# Nanobody mutations against a PTS sugar transporter IIB subunit

Target, PTS sugar transporter subunit IIB from *Mediterraneibacter*: MQGRPVKILIACGSGIATSTLAAQGVREICEERGIEAVIQKSNMSEVMSKASQVDIVFTTNMYREELPVPLMSVTALITGIGEEAVKKKCGDLLEEVASKI

Starting nanobody, numbered like the target sequentially along the chain shown: DVQLVESGGGLVQAGGSLGLSCAASGTISSIDIMGWYRQAPGKQREMVATSVRNGRTLYADSAKGRFTISRDNAKNTVYLQMNSLKPEDTAVYYCNYEYLDDDDEWHSYWGQGTQVTVSS

Modelled complex:
């Protein structure tokens, strides 16, 4: 049972199209799973400083640092390569995060 | 390096149509996104329409039903057909090319822009 919206950070490089497509893909997954969420976007350099303010981080670029919250790549939501597996994994992770808040 | 050559802008009366094109050359990837953005004076650049090489498209609400993005992958060219133009569509329209490299890093390139002016 979800007590509040999941706070999601989507971290992207400089591309406007990639951030828009990633956010749309994540939003669709949340809608399909019945998960309330608030989506915030950032560039890759802001991830460490903003990670403590959110419940989960999704990236469209390579990110190698450890974070205090779950981290997952959602590049497949843009490219379509392996998209079904990523949608399932992303949705399962979001459900897990939502259950703990 | 990617070079973008835009064409098709101009002056048109409200209700009219324009077609934009943008050809990309240089480092072309099998995983890319092409799109059209616009910027009116005093406003931030906004997405108008995007097309992923795999066929996926995205439109801004202001463009839905009036604008159509298409692409010719053999020519690495993206098109924007703009119908039922309104004065609020007046802006500089920019072509954008983004690709994903082998290290999962996105690279983004912009055209010089083409002016679209819609008179009432």
């Amino acid at each position: 049972m979800q007590g509040r919206p999941v706070k999601i950070l989507i971290a992207c490089g400089s591309g406007i199209a990639t951030s828009t497509l990633a956010a749309q893909g994540v939003r669709e997954i949340c809608e399909e799973r019945g998960i309330e969420a608030v989506i915030q976007k950032s560039n890759m350099s802001e991830v460490m400083s903003k990670a403590s303010q959110v419940d989960i981080v999704f990236t469209t670029n390579m990110y190698r640092e450890e974070l205090p919250v779950p981290l997952m790549s959602v590049t497949a939501l843009i490219t379509g390569i392996g998209e079904e597996a990523v949608k399932k994994k992303c949705g399962d992770l979001l459900e897990e995060v939502a259950s703990k808040i | 390096d990617v070079q973008l050559v835009e064409s098709g802008g101009g002056l048109v009366q409200a209700g009219g149509s324009l077609g934009l094109s943008c050809a990309a050359s240089g480092t072309i990837s099998s995983i890319d996104i092409m799109g059209w953005y616009r910027q009116a004076p005093g406003k931030q650049r906004e997405m108008v329409a995007t097309s992923v090489r795999n066929g996926r498209t995205l439109y801004a609400d202001s463009a839905k039903g009036r604008f159509t993005i298409s692409r010719d992958n053999a020519k690495n060219t993206v098109y924007l057909q703009m119908n039922s133009l309104k004065p609020e569509d007046t802006a500089v329209y920019y072509c954008n090319y983004e690709y994903l490299d082998d290290d999962d890093e996105w690279h983004s390139y912009w055209g010089q822009g083409t002016q679209v002016t819609v008179s009432s």

All structures and binding effects below were computed, not measured, and any of them could be mistaken.

## 1. S108L

The first mutant carried S108L, in CDR3 of the binder. The mutation is predicted to be neutral, so the parent sequence stayed as it was. In the parent model, S108 made only slight contact with the target's S14, in a loop. L108 instead rested against the target's I16, at the start of the neighboring helix. Around it, the binder's I33 came up against A17 and E98 gained an H-bond to the backbone of A17, but Y37 lost its own H-bond to that backbone. A nonpolar leucine suits a nonpolar isoleucine, and the likely reading is that this gain was offset by the loss nearby.

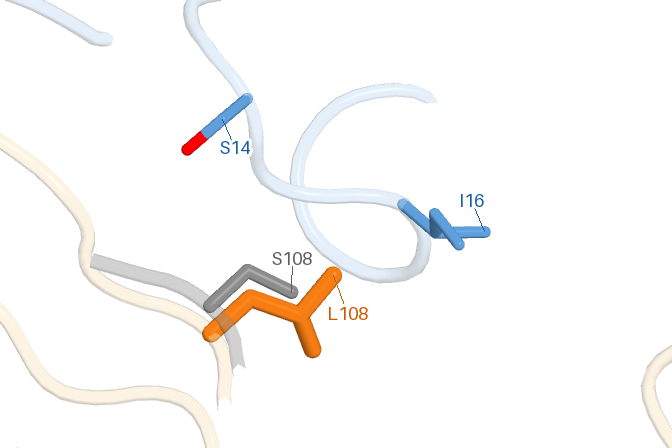
S108L in close-up, with the old side chain in gray, the new one in orange and the target's S14 and I16 in blue. Here and below, any dashes link polar atoms that lie close in one sampled model; the text counts only contacts that most of the models share.

## 2. L100T + E105I

This mutant changed two CDR3 residues, L100T and E105I. Together they are predicted to be strongly deleterious, and neither was kept. In the parent, L100 only grazed the target's T75 and T79, while E105 made an H-bond to N61, in a target loop. The model could not place the mutant reliably, so its contacts cannot be compared with the old ones. Isoleucine has no polar group with which to replace the H-bond to N61, which may have contributed, but the pair does not show which mutation did the damage.

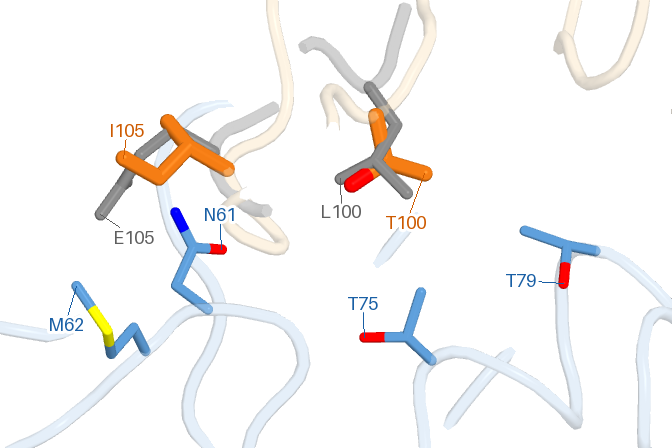
E105I and L100T in close-up, with the target's N61, M62, T75 and T79.

## 3. N54G + S108N

Here N54G, in CDR2, was combined with S108N, in CDR3. The double mutant is predicted to be clearly beneficial, and both mutations were carried forward into the parent sequence. N54 had made an H-bond to the backbone of the target's T79, and G54 made no lasting contact in its place. N108 settled against G15. Elsewhere, the binder's V52 reached T79, and E98 gained H-bonds to T18 and to the backbone of A17. In exchange, R56 lost an H-bond to the backbone of L77, and L58 lost its contact with T20. The new contacts probably outweighed the lost ones, though the model does not divide the benefit between the two mutations.

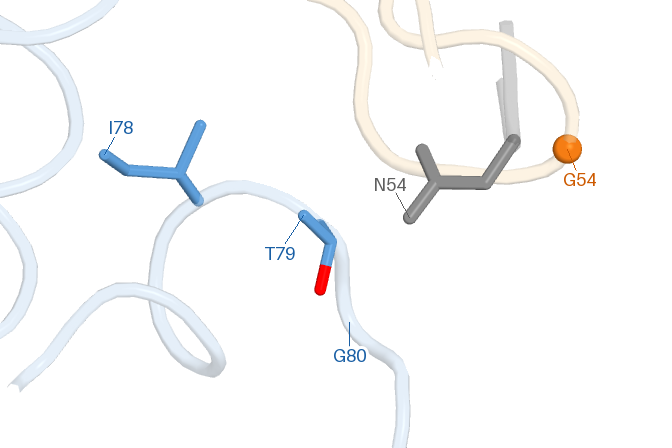
N54G in close-up, with the target's I78, T79 and G80.

## 4. R56V

The next mutant replaced the CDR2 arginine with valine, R56V. It is computed to be plainly unfavorable, and the parent sequence kept R56. That arginine had formed salt bridges with the target's E28 and E83 and an H-bond to Q24. V56 made only slight contact with L21, and the binder's V52 also lost its contact with T79. The likely cause is charge: valine is neutral and cannot pair with the two target glutamates as arginine did.

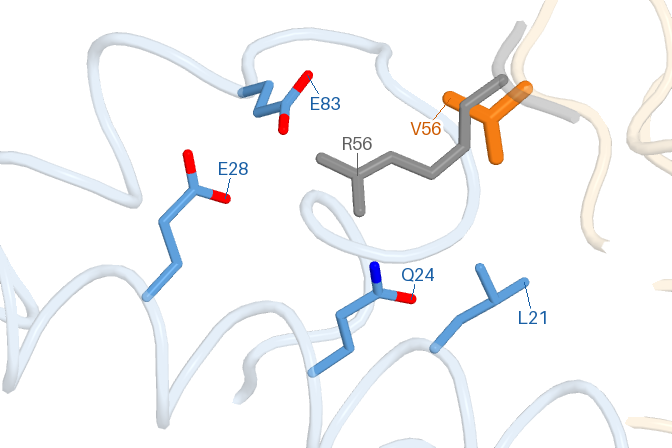
R56V in close-up, with the target's L21, Q24, E28 and E83.

## 5. I33W + D104T

This mutant joined I33W, in CDR1, to D104T, in CDR3. The pair is predicted to destabilize the complex severely, so the parent sequence did not change. I33 had rested against the target's A17, and D104 had touched M62 while sharing a backbone-to-backbone H-bond with it. In the mutant the whole binder shifted. W33 ended up against R4, P5 and K7 of the target, and T104 lay loosely near Q40 and K50. The binder's I31 lost T79 and I81, and R56 lost its salt bridge with E28. Tryptophan is much larger than isoleucine and may not have fitted the original site, but this mutant alone cannot separate the two mutations.

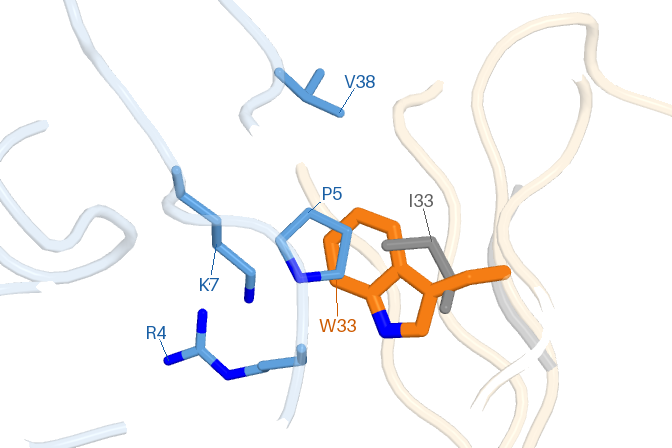
I33W in close-up, with the old binder laid onto the new pose and the target's R4, P5, K7 and V38.

## 6. V52L + L58I

Two nonpolar CDR2 residues were exchanged for other nonpolar ones, V52L and L58I. The mutant came out far behind the parent sequence in the prediction, and neither mutation was kept. V52 had rested on the target's T79, whereas L52 made only slight contact with L21, I78 and T79. I58 stayed against L21, as L58 had. The binder's R56 gained an H-bond to the backbone of L77 but lost its salt bridge with E28, and E98 lost its H-bond to T18. Those polar losses may account for part of the drop. Its full size is not obvious from the contacts, and the two mutations were not tested apart.

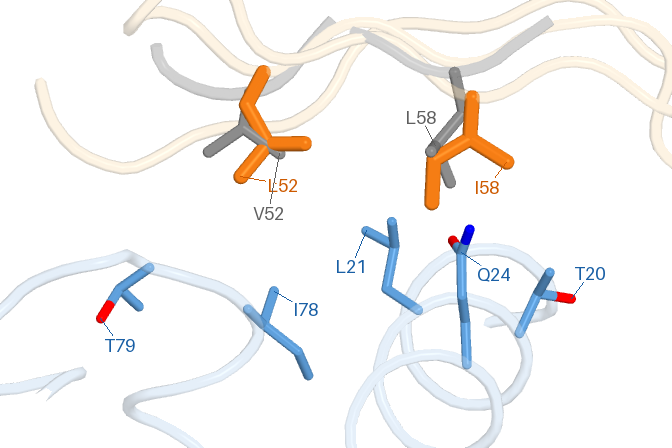
V52L and L58I in close-up, with the target's T20, L21, Q24, I78 and T79.

## 7. W106I

A single CDR3 mutation, W106I, came next. It is predicted to be strongly harmful, and W106 remained in the parent sequence. The tryptophan had lain across the target's T18, T60, I78 and T79, with an H-bond to the backbone of T60. I106 kept only T18. The binder's E98 picked up H-bonds to the backbones of I16 and T18, and the backbone of D104 gained one to N61. However, D104 lost both its contact and its shared backbone H-bond with M62, and V52 lost T79. Isoleucine is smaller than tryptophan and has no polar group, so it probably could not cover the same surface or restore the H-bond.

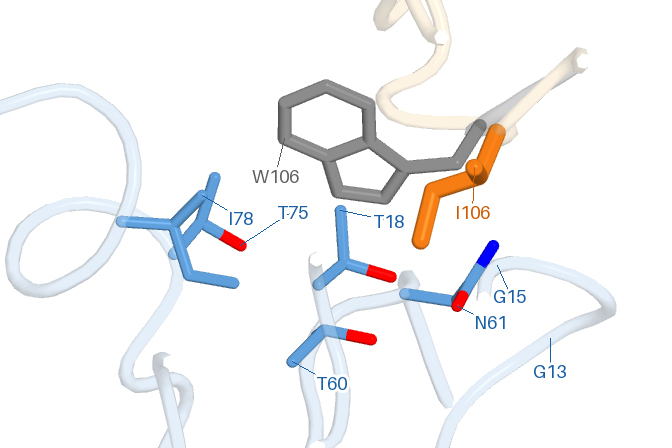
W106I in close-up, with the target's G13, G15, T18, T60, N61, T75 and I78.

## 8. I33W

This mutant carried I33W alone, without a change at position 104. The mutation is computed to be highly unfavorable, and the parent sequence kept I33. The isoleucine, in CDR1, had rested against the target's A17. No trustworthy placement came out for the mutant, so the new contacts of W33 cannot be described. The bulk of tryptophan is again the simplest explanation. Because the single mutation is predicted to be this damaging, it could account for the poor result of I33W + D104T, leaving the effect of D104T unknown.

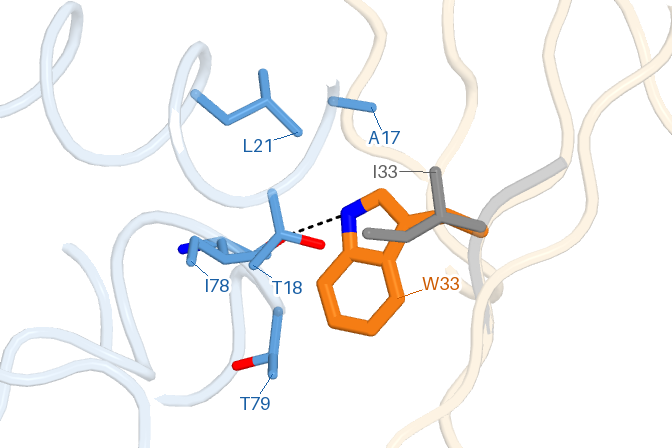
I33W in close-up, with the target's A17, T18, L21, I78 and T79.

## 9. V52T + D104S

V52T, in CDR2, was paired with D104S, in CDR3. The combination is predicted to be strongly deleterious, and the parent sequence stood. S104 kept what D104 had, both the contact with the target's M62 and the backbone-to-backbone H-bond. T52 lost the contact with T79 and only brushed L21 and I78. The binder's T50 gained A17, L58 gained T20, and R56 gained an H-bond to the backbone of L77. Against this, E98 lost its H-bonds to T18 and to the backbone of A17, and W110 lost I16. Threonine is more polar than valine and may suit this spot less well, though the mutations were not separated.

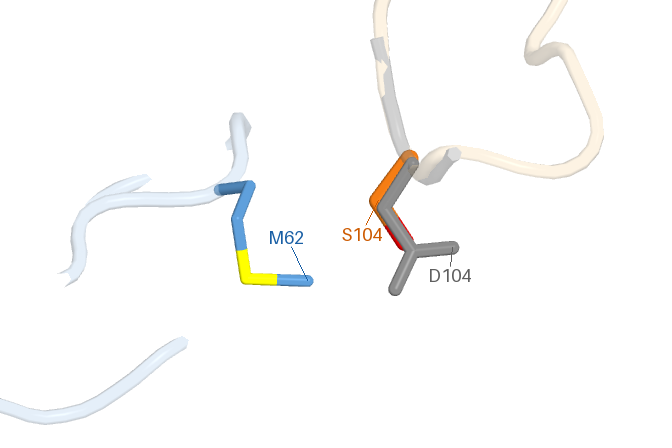
D104S in close-up, with the target's M62.

## 10. E105L

In this mutant, CDR3 carried the single mutation E105L. It is predicted to be harmless but no improvement, so E105 stayed in the parent sequence. The glutamate had made an H-bond to the target's N61. L105 gave that up and lay against N61 and M62 instead, while the backbone of the binder's W106 gained an H-bond to N61. The nonpolar contact between leucine and methionine may have made up for the lost polar one. The result suggests that a negative charge is not essential at position 105.

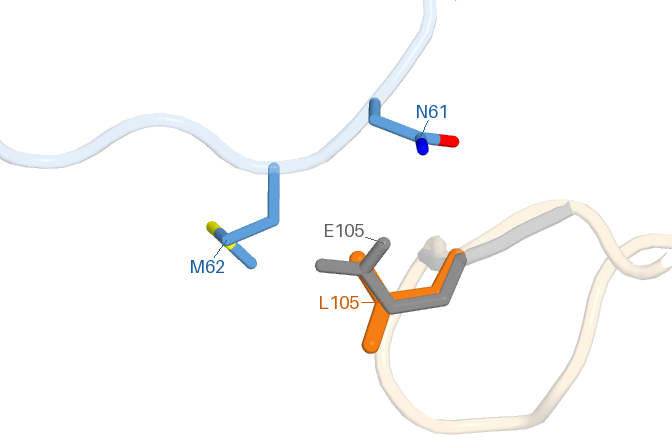
E105L in close-up, with the target's N61 and M62.

## 11. L100R + N108L

Two CDR3 mutations were combined here, L100R and N108L. The mutant is predicted to be much worse than the parent sequence, which was left alone. R100 came to rest on the target's T75, where L100 had made only slight contact with T75 and T79. L108 moved from G15, the partner of N108, to I16. The binder's E98 gained an H-bond to the backbone of I16 but lost the one to T18, and V52 lost T79. These modest exchanges do not explain so large a drop. Leucine at 108 was neutral in the starting design, which casts some suspicion on R100, but the background had changed since then.

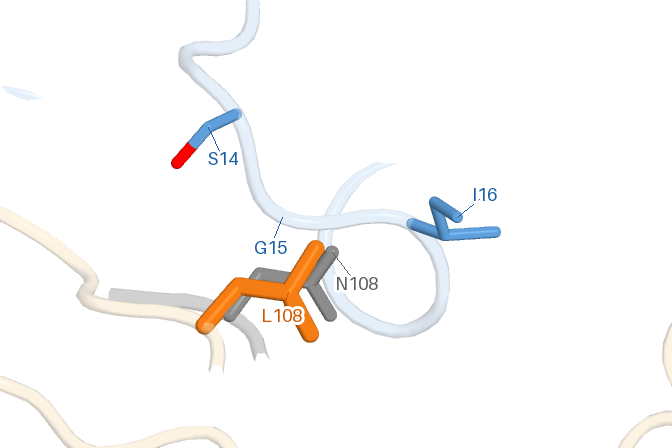
N108L in close-up, with the target's S14, G15 and I16.

## 12. I33Y

The CDR1 isoleucine was replaced by tyrosine, I33Y. This mutation is predicted to destabilize the complex strongly, and the parent sequence retained I33. The isoleucine had rested on the target's A17. The model did not settle on a dependable position for the mutant, so there are no new contacts to interpret. Tyrosine is both larger than isoleucine and more polar, and either property could make it a poor match for a site that had held a compact nonpolar side chain.

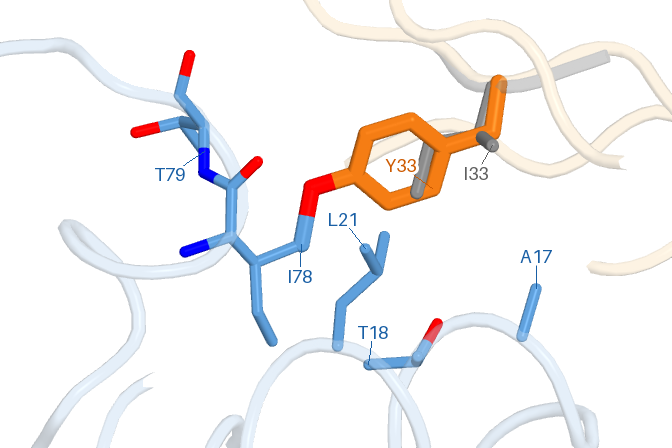
I33Y in close-up, with the target's A17, T18, L21, I78 and T79.

## 13. D104I

This mutant had one CDR3 mutation, D104I. It came out clearly ahead in the prediction, and I104 was carried forward into the parent sequence. D104 had touched the target's M62 and shared a backbone-to-backbone H-bond with it. I104 kept that H-bond and lay against both N61 and M62. The binder's E98 also gained an H-bond to the backbone of I16. A nonpolar isoleucine is a more natural neighbor for methionine than a charged aspartate, which probably explains at least part of the gain.

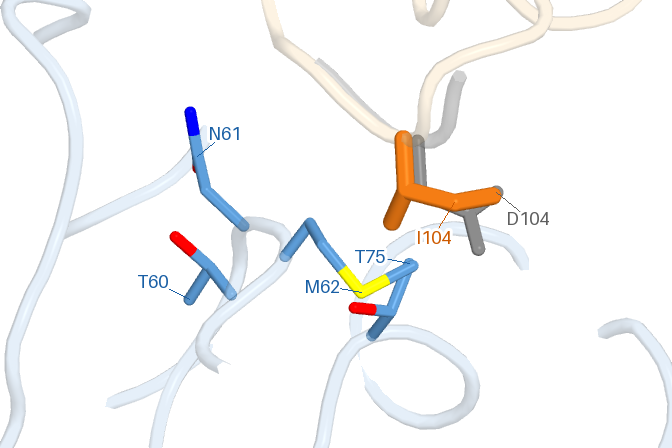
D104I in close-up, with the target's T60, N61, M62 and T75.

## 14. V52S + W106Y

V52S, in CDR2, was joined to W106Y, in CDR3. The double mutant is computed to be very unfavorable, and neither mutation was kept. V52 had rested on the target's L21 and T79. W106 had covered T18, T60, I78 and T79 and made an H-bond to the backbone of T60. The mutant's position could not be modelled with confidence, so what became of these contacts is unknown. Tyrosine keeps an aromatic ring but is smaller than tryptophan, and serine is smaller and more polar than valine. Either change could have hurt, and the pair does not say which did.

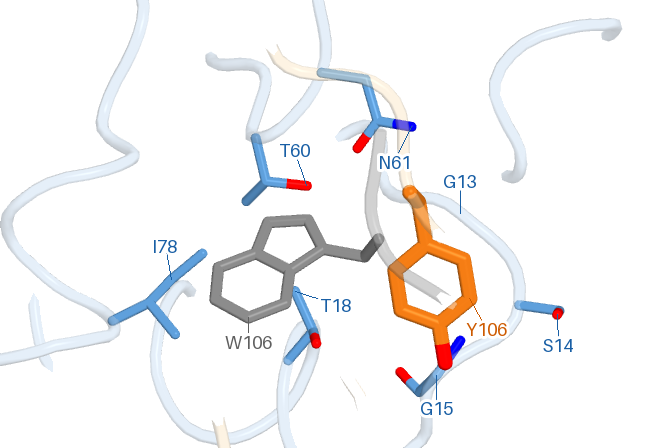
W106Y in close-up, with the target's G13, S14, G15, T18, T60, N61 and I78.

## 15. E98W + I104L

Both mutations in this mutant, E98W and I104L, were in CDR3. Together they are predicted to be severely harmful, and the parent sequence was unchanged. E98 had lain against the target's G15, A17 and T18, with H-bonds to T18 and to the backbones of I16 and A17. I104 had held N61 and M62. The mutant had no reliable modelled position, so its contacts remain unknown. Replacing a negatively charged side chain with a bulky aromatic one is the more drastic change and may be the main cause, but I104L was not tested alone.

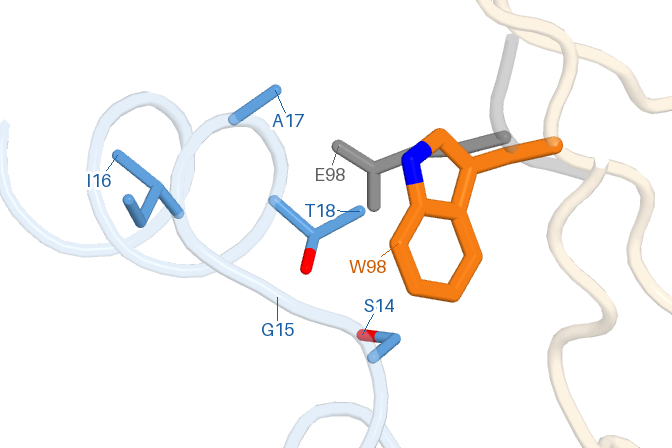
E98W in close-up, with the target's S14, G15, I16, A17 and T18.

## 16. E98P + E105Y

This mutant replaced two CDR3 glutamates, E98P and E105Y. It fell far behind the parent sequence in the prediction, and both glutamates were retained. P98 kept contact with the target's T18 but lost the H-bonds of E98, and Y105 formed no lasting contact where E105 had bonded to N61. The binder's I33 gained I78, T50 gained A17, and R56 gained an H-bond to the backbone of L77. Meanwhile I31 lost T79 and I81, and Y37 lost I16. Proline's side chain cannot form H-bonds, a likely part of the loss, although E105Y may have added to it.

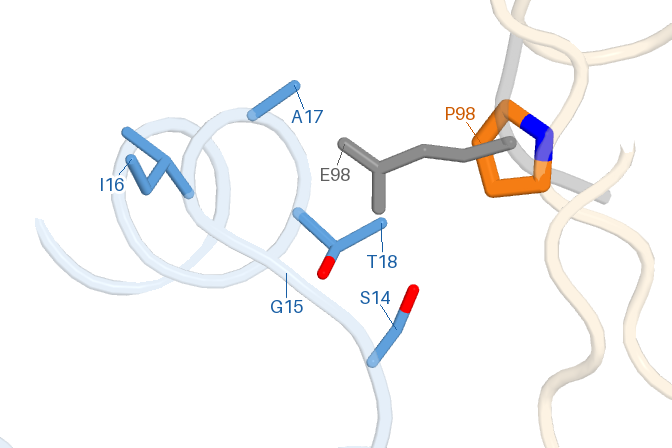
E98P in close-up, with the target's S14, G15, I16, A17 and T18.

## 17. R56H + E98T

R56H, in CDR2, was combined with E98T, in CDR3. The pair is predicted to be deleterious, by a plain margin rather than an extreme one, and was not carried forward. R56 had rested on the target's L21 and formed a salt bridge with E28. H56 turned to E83, with contact and an H-bond. T98 only brushed A17 and T18, without the H-bonds of E98. The binder's Y37 exchanged its H-bond to the backbone of A17 for simple contact with that residue, and N108 gained an H-bond to S14. Threonine is smaller than glutamate and uncharged, which may explain the lost H-bonds, but the share of each mutation is unknown.

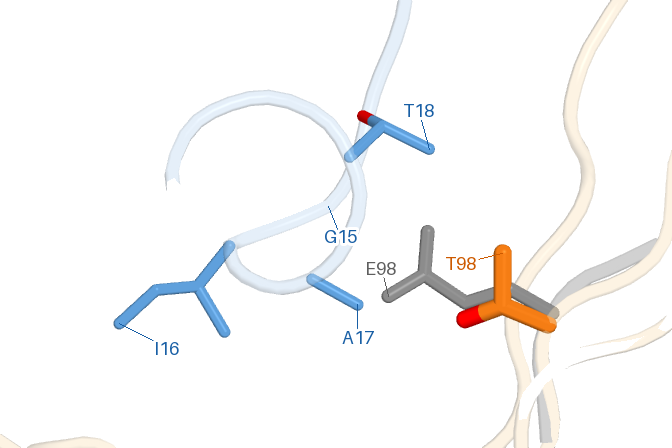
E98T in close-up, with the target's G15, I16, A17 and T18.

## 18. I33H + E105D

The next mutant paired I33H, in CDR1, with E105D, in CDR3. It is predicted to be strongly harmful, and the parent sequence stayed as it was. D105 preserved the H-bond to the target's N61. H33 even gained something locally, an H-bond to T18 and contact with it, while still touching L21, the partner of I33. Elsewhere, the binder's V52 lost T79 and W110 lost I16. Putting a polar histidine in place of a nonpolar isoleucine may carry a cost, but the contacts do not account for such a large drop.

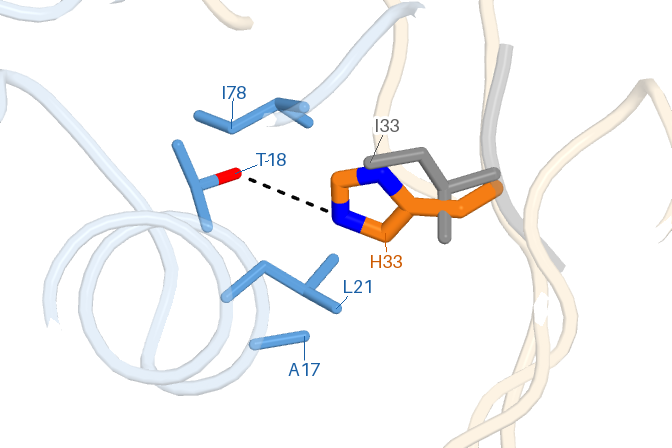
I33H in close-up, with the target's A17, T18, L21 and I78.

## 19. N108S

This mutant returned position 108, in CDR3, to the serine of the starting design, N108S. The mutation is predicted to make little difference, and N108 was kept. N108 had rested on the target's G15, while S108 made only slight contact with S14 and G15. The binder's I33 gained A17, but Y37 lost its H-bond to the backbone of A17 and E98 lost the one to T18. Serine and asparagine are both small and polar, which may be why they were nearly interchangeable. The result also hints that N54G mattered more than S108N in their joint gain, though D104I had since altered the background.

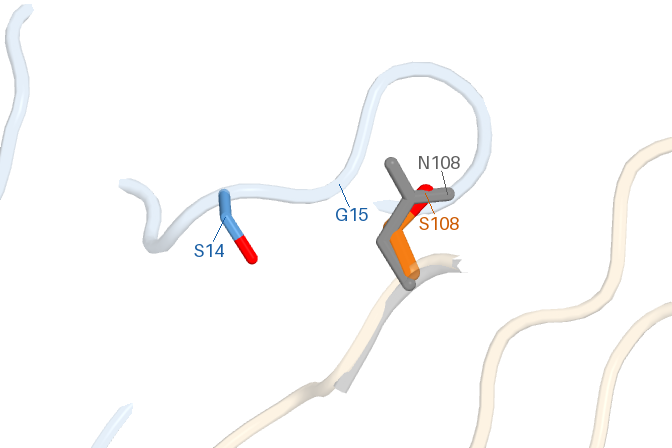
N108S in close-up, with the target's S14 and G15.

## The final design

The overall best was the mutant from trial 13. It carries N54G, S108N and D104I, and is predicted to be far better than the starting design: DVQLVESGGGLVQAGGSLGLSCAASGTISSIDIMGWYRQAPGKQREMVATSVRGGRTLYADSAKGRFTISRDNAKNTVYLQMNSLKPEDTAVYYCNYEYLDDDIEWHNYWGQGTQVTVSS

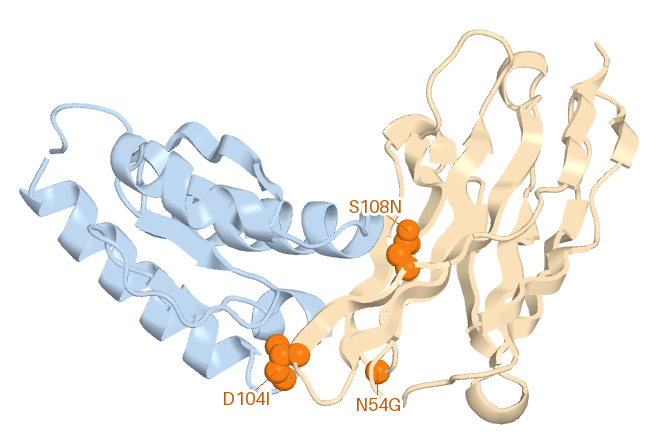
The whole final complex, with the target in pale blue, the binder in pale orange and the side chains that differ from the start shown as orange spheres.

## What this target wants from a binder

The predictions favor a broad aromatic residue at position 106, where W106 spans the target's T18, T60, I78 and T79. Isoleucine alone was strongly harmful there, and tyrosine failed in company with V52S. At position 98 they favor glutamate, which bonds to the stretch from I16 to T18. Tryptophan, proline and threonine all fared worse, though always alongside another mutation.

Position 56 calls for a positive charge facing the target's E28 and E83. Valine alone was harmful, and histidine lost ground together with E98T. Position 33 is best left as a compact, nonpolar isoleucine: tryptophan and tyrosine each failed alone, and histidine failed with a partner. V52 also looks worth keeping, since leucine, threonine and serine all came with large predicted losses, but none was tested by itself.

At position 104, next to the target's M62, the predictions favor isoleucine over aspartate. Threonine, serine and leucine appeared there only in losing pairs, so their own effects are unclear. Position 105 seems more tolerant, as leucine matched glutamate. Position 108 accepted serine or asparagine about equally, and leucine was neutral in the starting design. Glycine at 54 belonged to a beneficial pair, so an H-bond from that position appears dispensable.

Above all, the predictions advise against placing bulk at position 33, removing the charge at 56 or shrinking the side chain at 106.